User: A tryptophan sits among leucines, phenylalanines and charged side chains on a mostly helical patch of holo-ACP synthase from Elusimicrobia bacterium UBA7019.

The target is: MNIGIDIEEIKRFQKLLKDKNFIELVFSRDEIEYCSSKKKNAVQHFAVRFAGKEAVWKAINKSKKLVITDISFKNSVLGKPEVYIKGKKASYIDISFSHNKTTVVAVAVSSK

The starting nanobody is: EVQLVESGGGLVQAGGSLRLSCVASGITIEDSVLAWYRQPPGNERDWVATIYLDSTKYADSVKGRFTVSRDNAKNTLYLQMNSLEPEDTATYYCWDTDNEIWGQGTLVTVSS

The predicted pose of the binder on its target:
Amino acid sequence: MNIGIDIEEIKRFQKLLKDKNFIELVFSRDEIEYCSSKKKNAVQHFAVRFAGKEAVWKAINKSKKLVITDISFKNSVLGKPEVYIKGKKASYIDISFSHNKTTVVAVAVSSK
Amino acid sequence: EVQLVESGGGLVQAGGSLRLSCVASGITIEDSVLAWYRQPPGNERDWVATIYLDSTKYADSVKGRFTVSRDNAKNTLYLQMNSLEPEDTATYYCWDTDNEIWGQGTLVTVSS
């Protein structure tokens, strides 16, 4: 069992999102479109996914086989976040998010 | 106080190689968003590469020839430049995206 945790300040992303080379390094095209569609809430949505990607990365990445854009998230019908690795659902990874107005935290637990 | 100090520039013949270093203080490069830029004589700064964790993105003009890496123990970012061309002549800068801080630059001159 492996655990990864990440904490991020949402303000950090106000600056980072101005750097398109960073955005394209970390986020897939689909993620950029989704998060940007949230208008005034876009920064928070980017920060949440970033924290999630880092938490998962810390939990499972023992080699250079994965790039950070390989890690993505979708919500189930019930709103539970589910982890995808290279487009395939990774049921062996559980993810949880929490946030306030300034901060996001993500925890990933892998059974493998 | 965040500081970035580049070194390793010099005169090199076309086809040659150089490795640039950027020593950071006041930040931990391991989880920083860092980049290399270059400013050819009489021109504006051009983006060269960005690195975050194990992910890198390169400008088309340097793909396959330049490699960004880091040594977390030395808090140092590297740019390995191979197959240098006269068009690579520029002052090379290290950039910290989070803090919006430039280094002082190191001059690379590529002679034909």

Numbering each chain sequentially, how do they meet?

Advisor: All structures and binding effects here are computed predictions, not measurements. The nanobody's CDR2 loop covers target Phe22, Leu25, Phe50, Glu54 and Trp57, while its Val33 rests on target Leu16 and Phe22. Its Lys57 and Asp98 form salt bridges with target Glu24 and Arg12, respectively.

User: What happens to the nanobody with leucine in place of Ser32, valine in place of Asp54, arginine in place of Lys57 and valine in place of Thr97?

Advisor: Predicted affinity rises, and this variant becomes the template for further mutations. Arg57 keeps the salt bridge, hydrogen-bonds to target Asn21 and reaches target Leu25. Val54 may suit target Trp57 better than a charge does. Val97 gives up a hydrogen bond to target Asp19, and Leu32 makes no steady contact. No mutation can be credited alone.

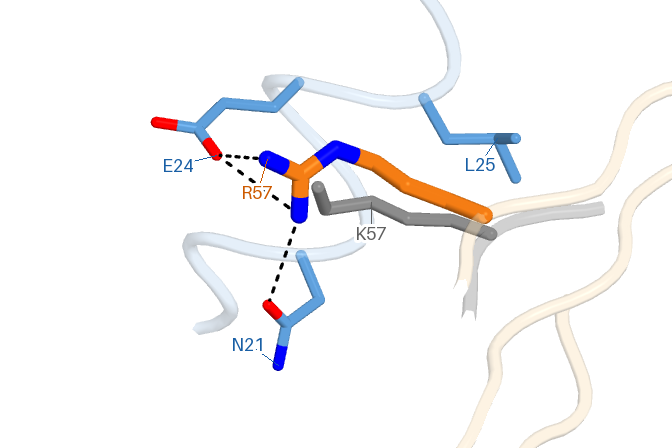
Arginine (orange, new) in place of Lys57 (gray, old), with target Asn21, Glu24 and Leu25 (blue). In every panel, a dashed line is a polar contact in that particular model; the text follows the consensus of the predictions, so the two can differ.

User: And leucine in place of Ile51, phenylalanine in place of both Val54 and Arg57, and glutamine in place of Asp98?

Advisor: This variant is predicted to bind far worse. It has no reliable placement, perhaps because both salt-bridging charges are gone.

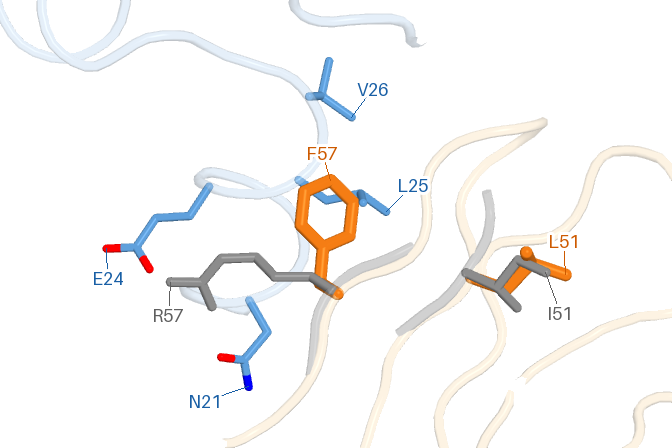
The Phe57 and Leu51 mutations, overlaid on the template's pose near target Glu24 and Leu25.

User: What about histidine in place of Val33 and isoleucine in place of Tyr52?

Advisor: Predicted affinity falls sharply. The pose is uncertain, but polar histidine may fit poorly where valine meets target Leu16 and Phe22.

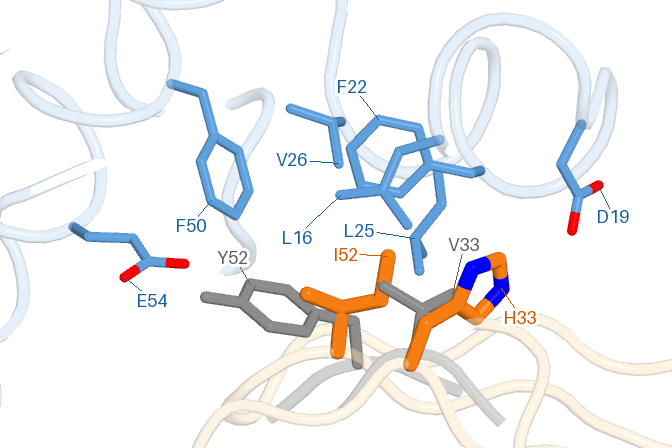
The Ile52 and His33 mutations, with target Leu16, Phe22 and Phe50.

User: And leucine in place of Tyr52, with tryptophan in place of Val54?

Advisor: The pair is predicted to bind better and joins the template. Leu52 loses tyrosine's hydrogen bond to target Glu54 but nestles against target Phe22 and Phe50. Trp54 stays on target Trp57, adding contact with target Ile68 and a hydrogen bond to the target's Leu66 backbone. Broader nonpolar contact plausibly helps.

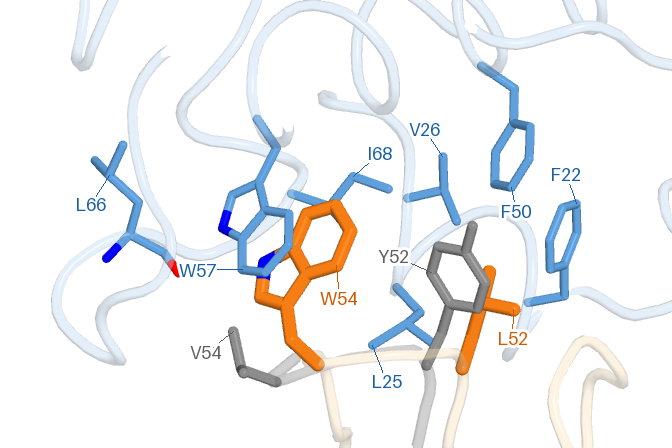
The Leu52 and Trp54 mutations, with target Phe22, Phe50, Trp57 and Ile68.

User: How about asparagine in place of Leu53, aspartate in place of Ser55, tyrosine in place of Thr56 and glutamine in place of Asp98?

Advisor: Modelled affinity drops steeply. Gln98 only hydrogen-bonds where aspartate pairs charges with target Arg12, and binder Arg57 loses its bridge too. A new hydrogen bond from Asn53 to target Glu54 apparently cannot compensate.

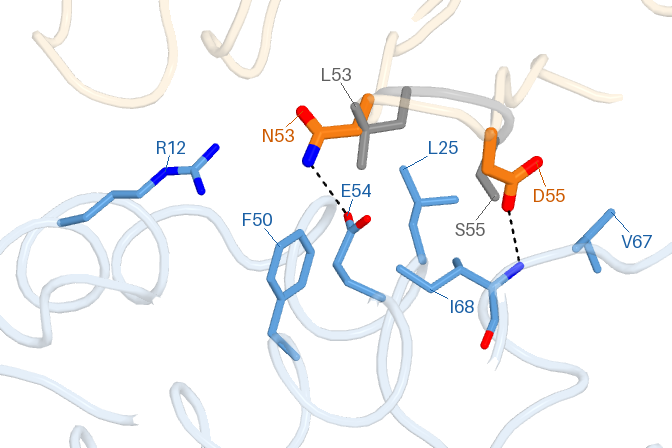
The Asp55 and Asn53 mutations, with target Glu54 and Ile68.

User: Glutamine in place of Leu32, isoleucine in place of Thr50 and phenylalanine in place of Leu52?

Advisor: Much worse binding is predicted. Ile50 gains packing against target Leu25, but Phe52 leaves target Phe22 for Val26 and Ile68, and binder Arg57 loses its salt bridge. The added bulk may displace the loop.

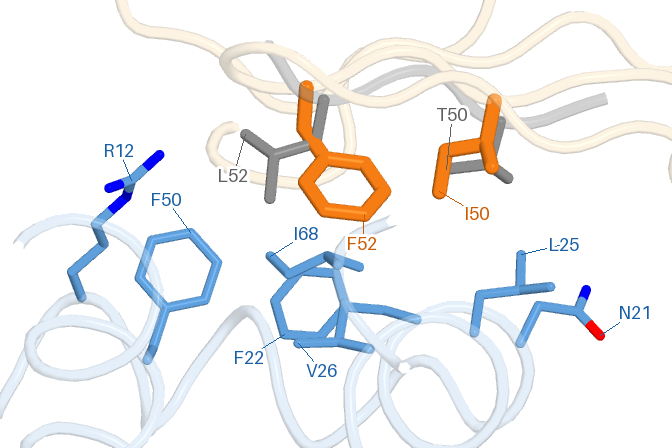
The Phe52 and Ile50 mutations, with target Leu25, Val26 and Phe50.

User: What of leucine in place of Ile29, valine in place of Trp54 and asparagine in place of Ser55?

Advisor: Predicted affinity is about level, so the template stays. Val54 retains only target Trp57, Asn55 reproduces serine's contacts, and Leu29 has no steady partner. Tryptophan's extra reach seems dispensable here.

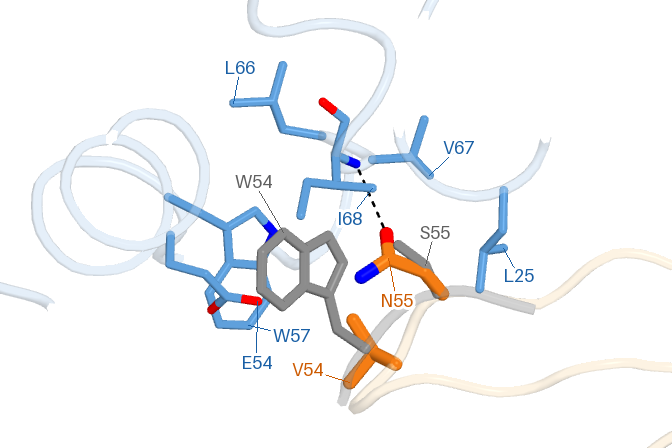
The Asn55 and Val54 mutations, with target Leu25, Trp57 and Ile68.

User: And proline in place of Val33, isoleucine in place of Leu52, alanine in place of Ser55 and leucine in place of Asp98?

Advisor: This one is predicted to bind far worse. No dependable complex emerges; proline may distort the backbone, and leucine cannot pair charges with target Arg12.

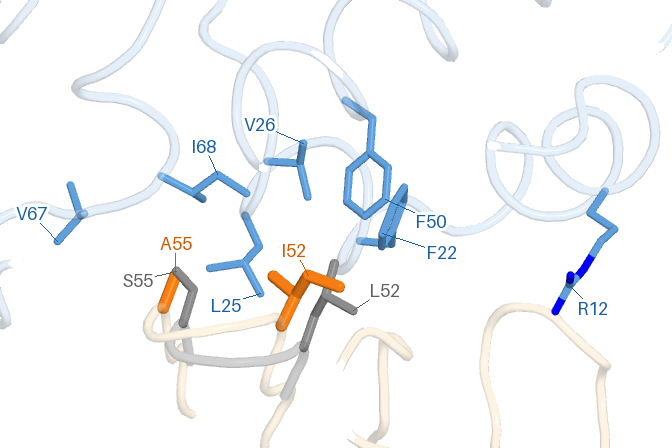
The Ile52 and Ala55 mutations, with target Phe22, Phe50 and Ile68.

User: Isoleucine in place of Val33, glutamine in place of Leu52 and lysine in place of Leu53?

Advisor: Predicted binding hardly changes, and the template stands. Ile33 keeps valine's contacts. Gln52 leaves target Phe22 but gains target Leu25, Ile68 and a hydrogen bond to Glu54, which Lys53 only grazes. Gains and losses may cancel.

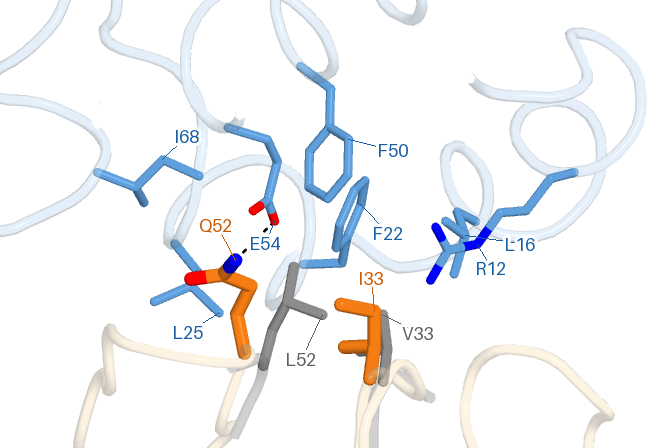
The Gln52 and Ile33 mutations, with target Leu16, Phe50 and Glu54.

User: What follows from aspartate in place of Leu32, proline in place of Leu53 and arginine in place of Ser55?

Advisor: A large fall in predicted affinity. Pro53 loses contact with target Glu54, and Arg55 lacks serine's hydrogen bond to the target's Ile68 backbone, suggesting a poorly seated CDR2.

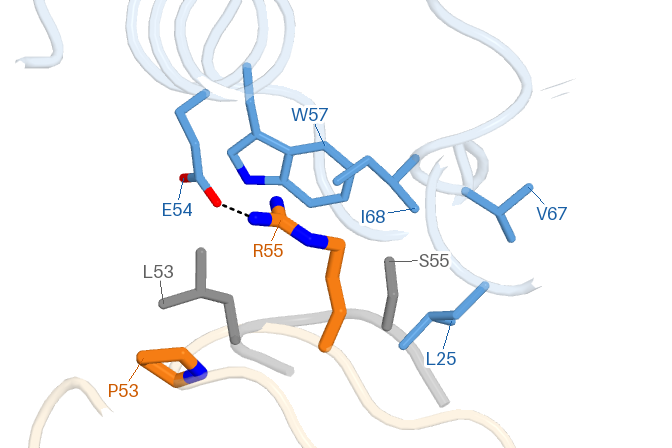
The Arg55 and Pro53 mutations, with target Glu54 and Ile68.

User: And leucine in place of Ile51, isoleucine in place of Leu53, lysine in place of Arg57 and glycine in place of Asp98?

Advisor: It is expected to bind far worse. Lys57 still pairs with target Glu24, so the cause may lie elsewhere: target Arg12 loses its salt bridge and its hydrogen bond to binder Asp31, while binder Ser55 loses its bond to target Ile68.

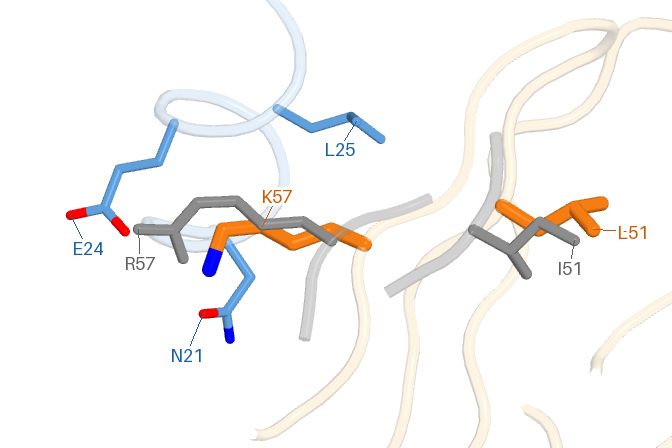
The Lys57 and Leu51 mutations, with target Glu24 and Leu25.

User: Methionine in place of both Leu53 and Val97?

Advisor: Predicted affinity falls. The contacts don't explain why, since both methionines keep the old partners and Met53 adds target Trp57.

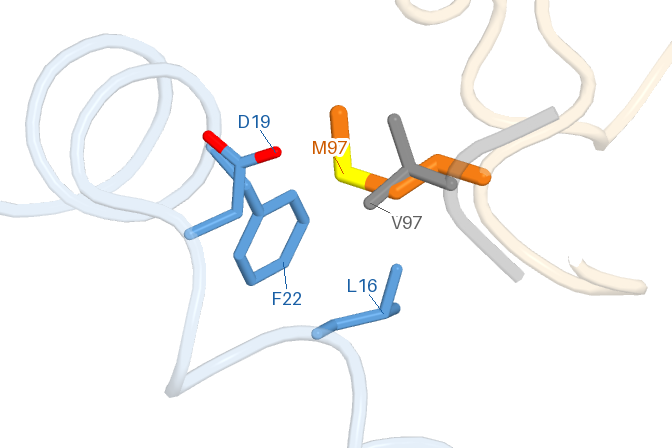
Methionine in place of Val97, with target Leu16 and Asp19.

User: How does leucine in place of both Trp54 and Thr56 fare?

Advisor: The variant is predicted to bind worse. Leu54 keeps target Trp57 but loses target Ile68 and Leu66, while binder position 56 stays peripheral. The earlier Val54 variant tolerates those same losses, so they are an incomplete explanation.

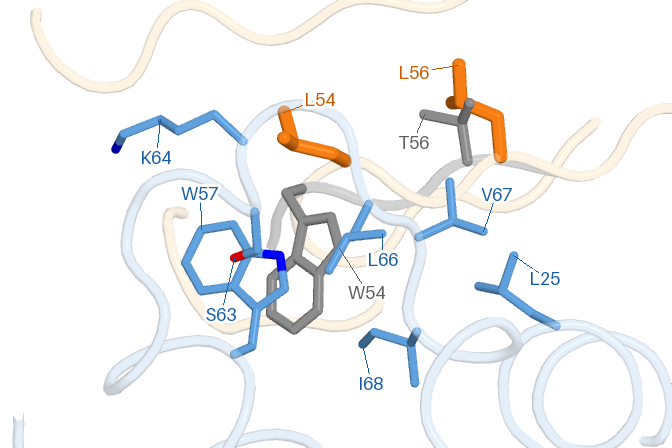
The Leu54 and Leu56 mutations, with target Leu25, Trp57 and Ile68.

User: Phenylalanine in place of Leu52, with glycine in place of Asp98?

Advisor: Computed affinity falls. Phe52 again leaves target Phe22, the bridge to target Arg12 vanishes, and binder Asp31 nears the like-charged target Glu54. A new bridge from binder Glu100 to target Lys15 seems insufficient.

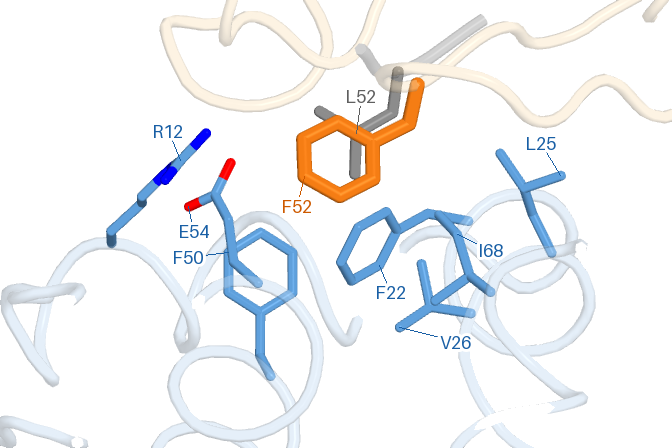
Phenylalanine in place of Leu52, with target Phe22, Val26 and Phe50.

User: What about glycine in place of Asp31, valine in place of Trp54 and histidine in place of Ser55?

Advisor: Predicted affinity rises, making this the template. His55 trades serine's bond to the target backbone for one to target Glu54 and lies against target Leu25, Trp57 and Ile68, perhaps using room freed by the smaller Val54. Gly31 keeps the backbone hydrogen bond to target Arg12, and binder Tyr37 gains one to target Asn21. The mutations' contributions cannot be separated.

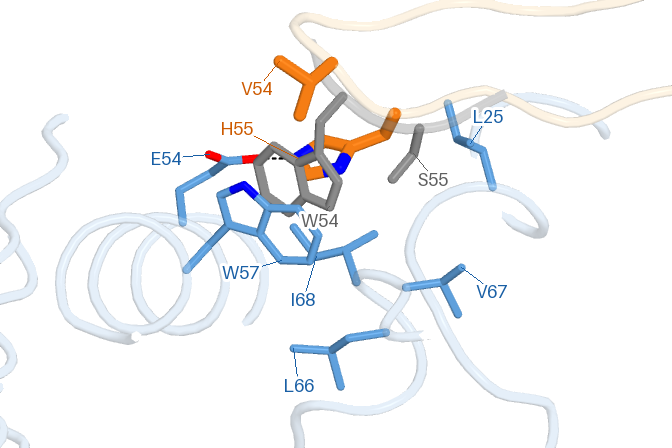
The His55 and Val54 mutations, with target Glu54, Trp57 and Ile68.

User: Asparagine in place of Val33 and glycine in place of Asp98?

Advisor: Predicted binding is much weaker. Without a trustworthy pose, the likely reasons are a polar group facing target Leu16 and Phe22 and no acid for target Arg12.

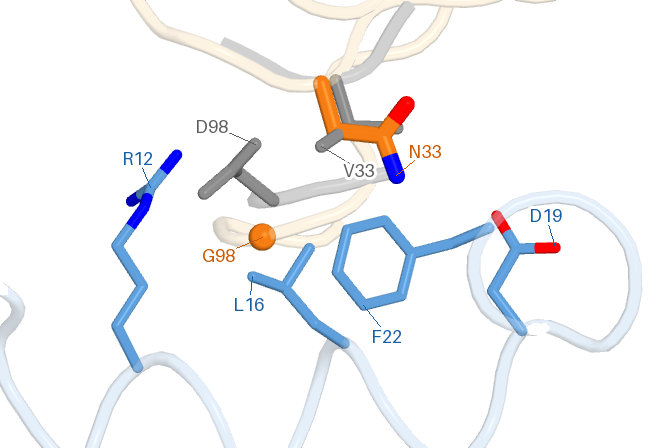
The Asn33 and Gly98 mutations, with target Arg12, Leu16 and Phe22.

User: And isoleucine in place of Val33, proline in place of Ile51 and alanine in place of Leu52?

Advisor: Predicted affinity plunges. The nanobody's placement is unresolved; proline may disrupt the strand entering CDR2, and alanine is probably too short to cover target Phe22 and Phe50.

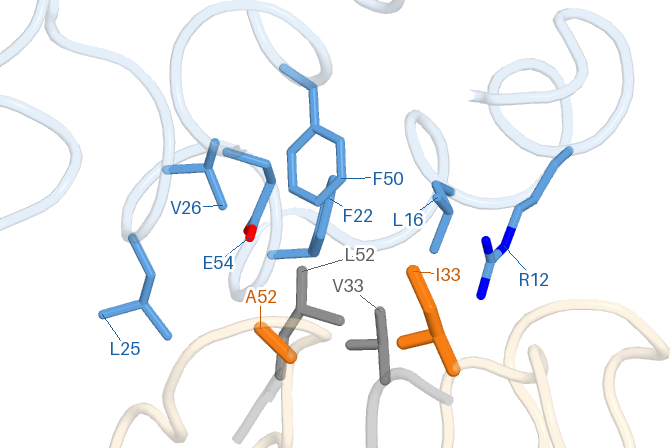
The Ile33 and Ala52 mutations, with target Leu16, Phe22 and Phe50.

User: How about asparagine in place of Gly31 and leucine in place of Arg57?

Advisor: This variant is predicted to bind far worse. Asn31 preserves the backbone bond, whereas Leu57 touches target Glu24 without pairing with its charge, the likelier cause. Binder Tyr37 and Leu53 also lose their contacts.

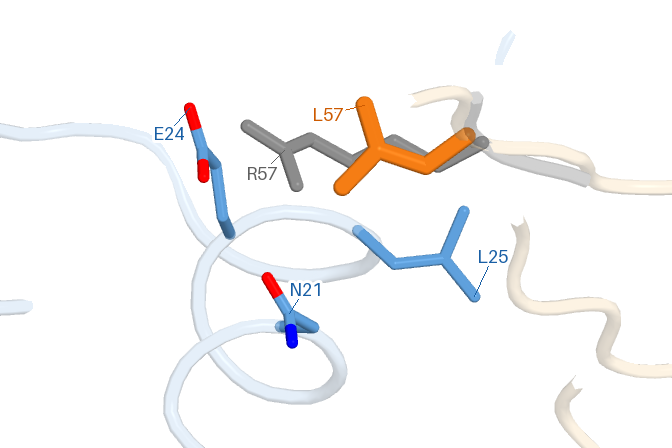
Leucine in place of Arg57, with target Asn21, Glu24 and Leu25.

User: Glutamate in place of Val33, glutamine in place of His55 and histidine in place of Arg57?

Advisor: Modelled affinity falls a long way. No convincing pose forms, possibly because Glu33 brings charge to a nonpolar patch and mostly neutral His57 pairs poorly with target Glu24.

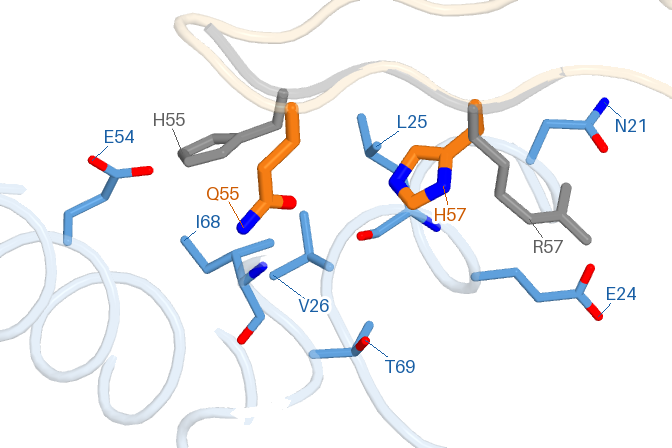
The Gln55 and His57 mutations, overlaid on the template's pose near target Glu24, Glu54 and Ile68.

User: Which design is best overall?

Advisor: The template carrying Gly31, Leu32, Leu52, Val54, His55, Arg57 and Val97 is predicted to bind far better than the start, with a confidently modelled interface.

Its sequence is: EVQLVESGGGLVQAGGSLRLSCVASGITIEGLVLAWYRQPPGNERDWVATILLVHTRYADSVKGRFTVSRDNAKNTLYLQMNSLEPEDTATYYCWDVDNEIWGQGTLVTVSS

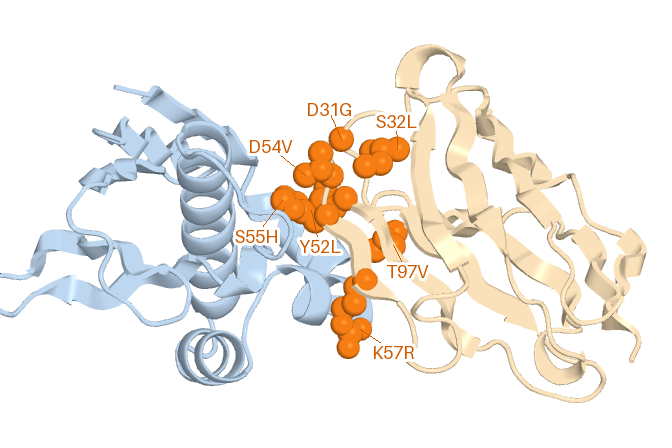
The final complex, with the target pale blue, the binder pale orange and side chains differing from the start as orange spheres.

User: What does this target want from a binder?

Advisor: The predictions favor a nonpolar center flanked by salt bridges, from binder Arg57 to target Glu24 and from binder Asp98 to target Arg12. In the center, they favor valine, or perhaps isoleucine, at binder position 33 against target Leu16 and Phe22, with binder Val97 alongside. Leucine at binder position 52 suits the target's phenylalanines, though glutamine is tolerated in one combination. Target Trp57 is best met by binder Val54 together with His55, whose ring can both pack and hydrogen-bond.

Because the mutations come in groups, individual blame is tentative. Still, the predictions argue against removing either bridging charge, putting polar residues at binder position 33 or phenylalanine at 52, and introducing proline at 33, 51 or 53.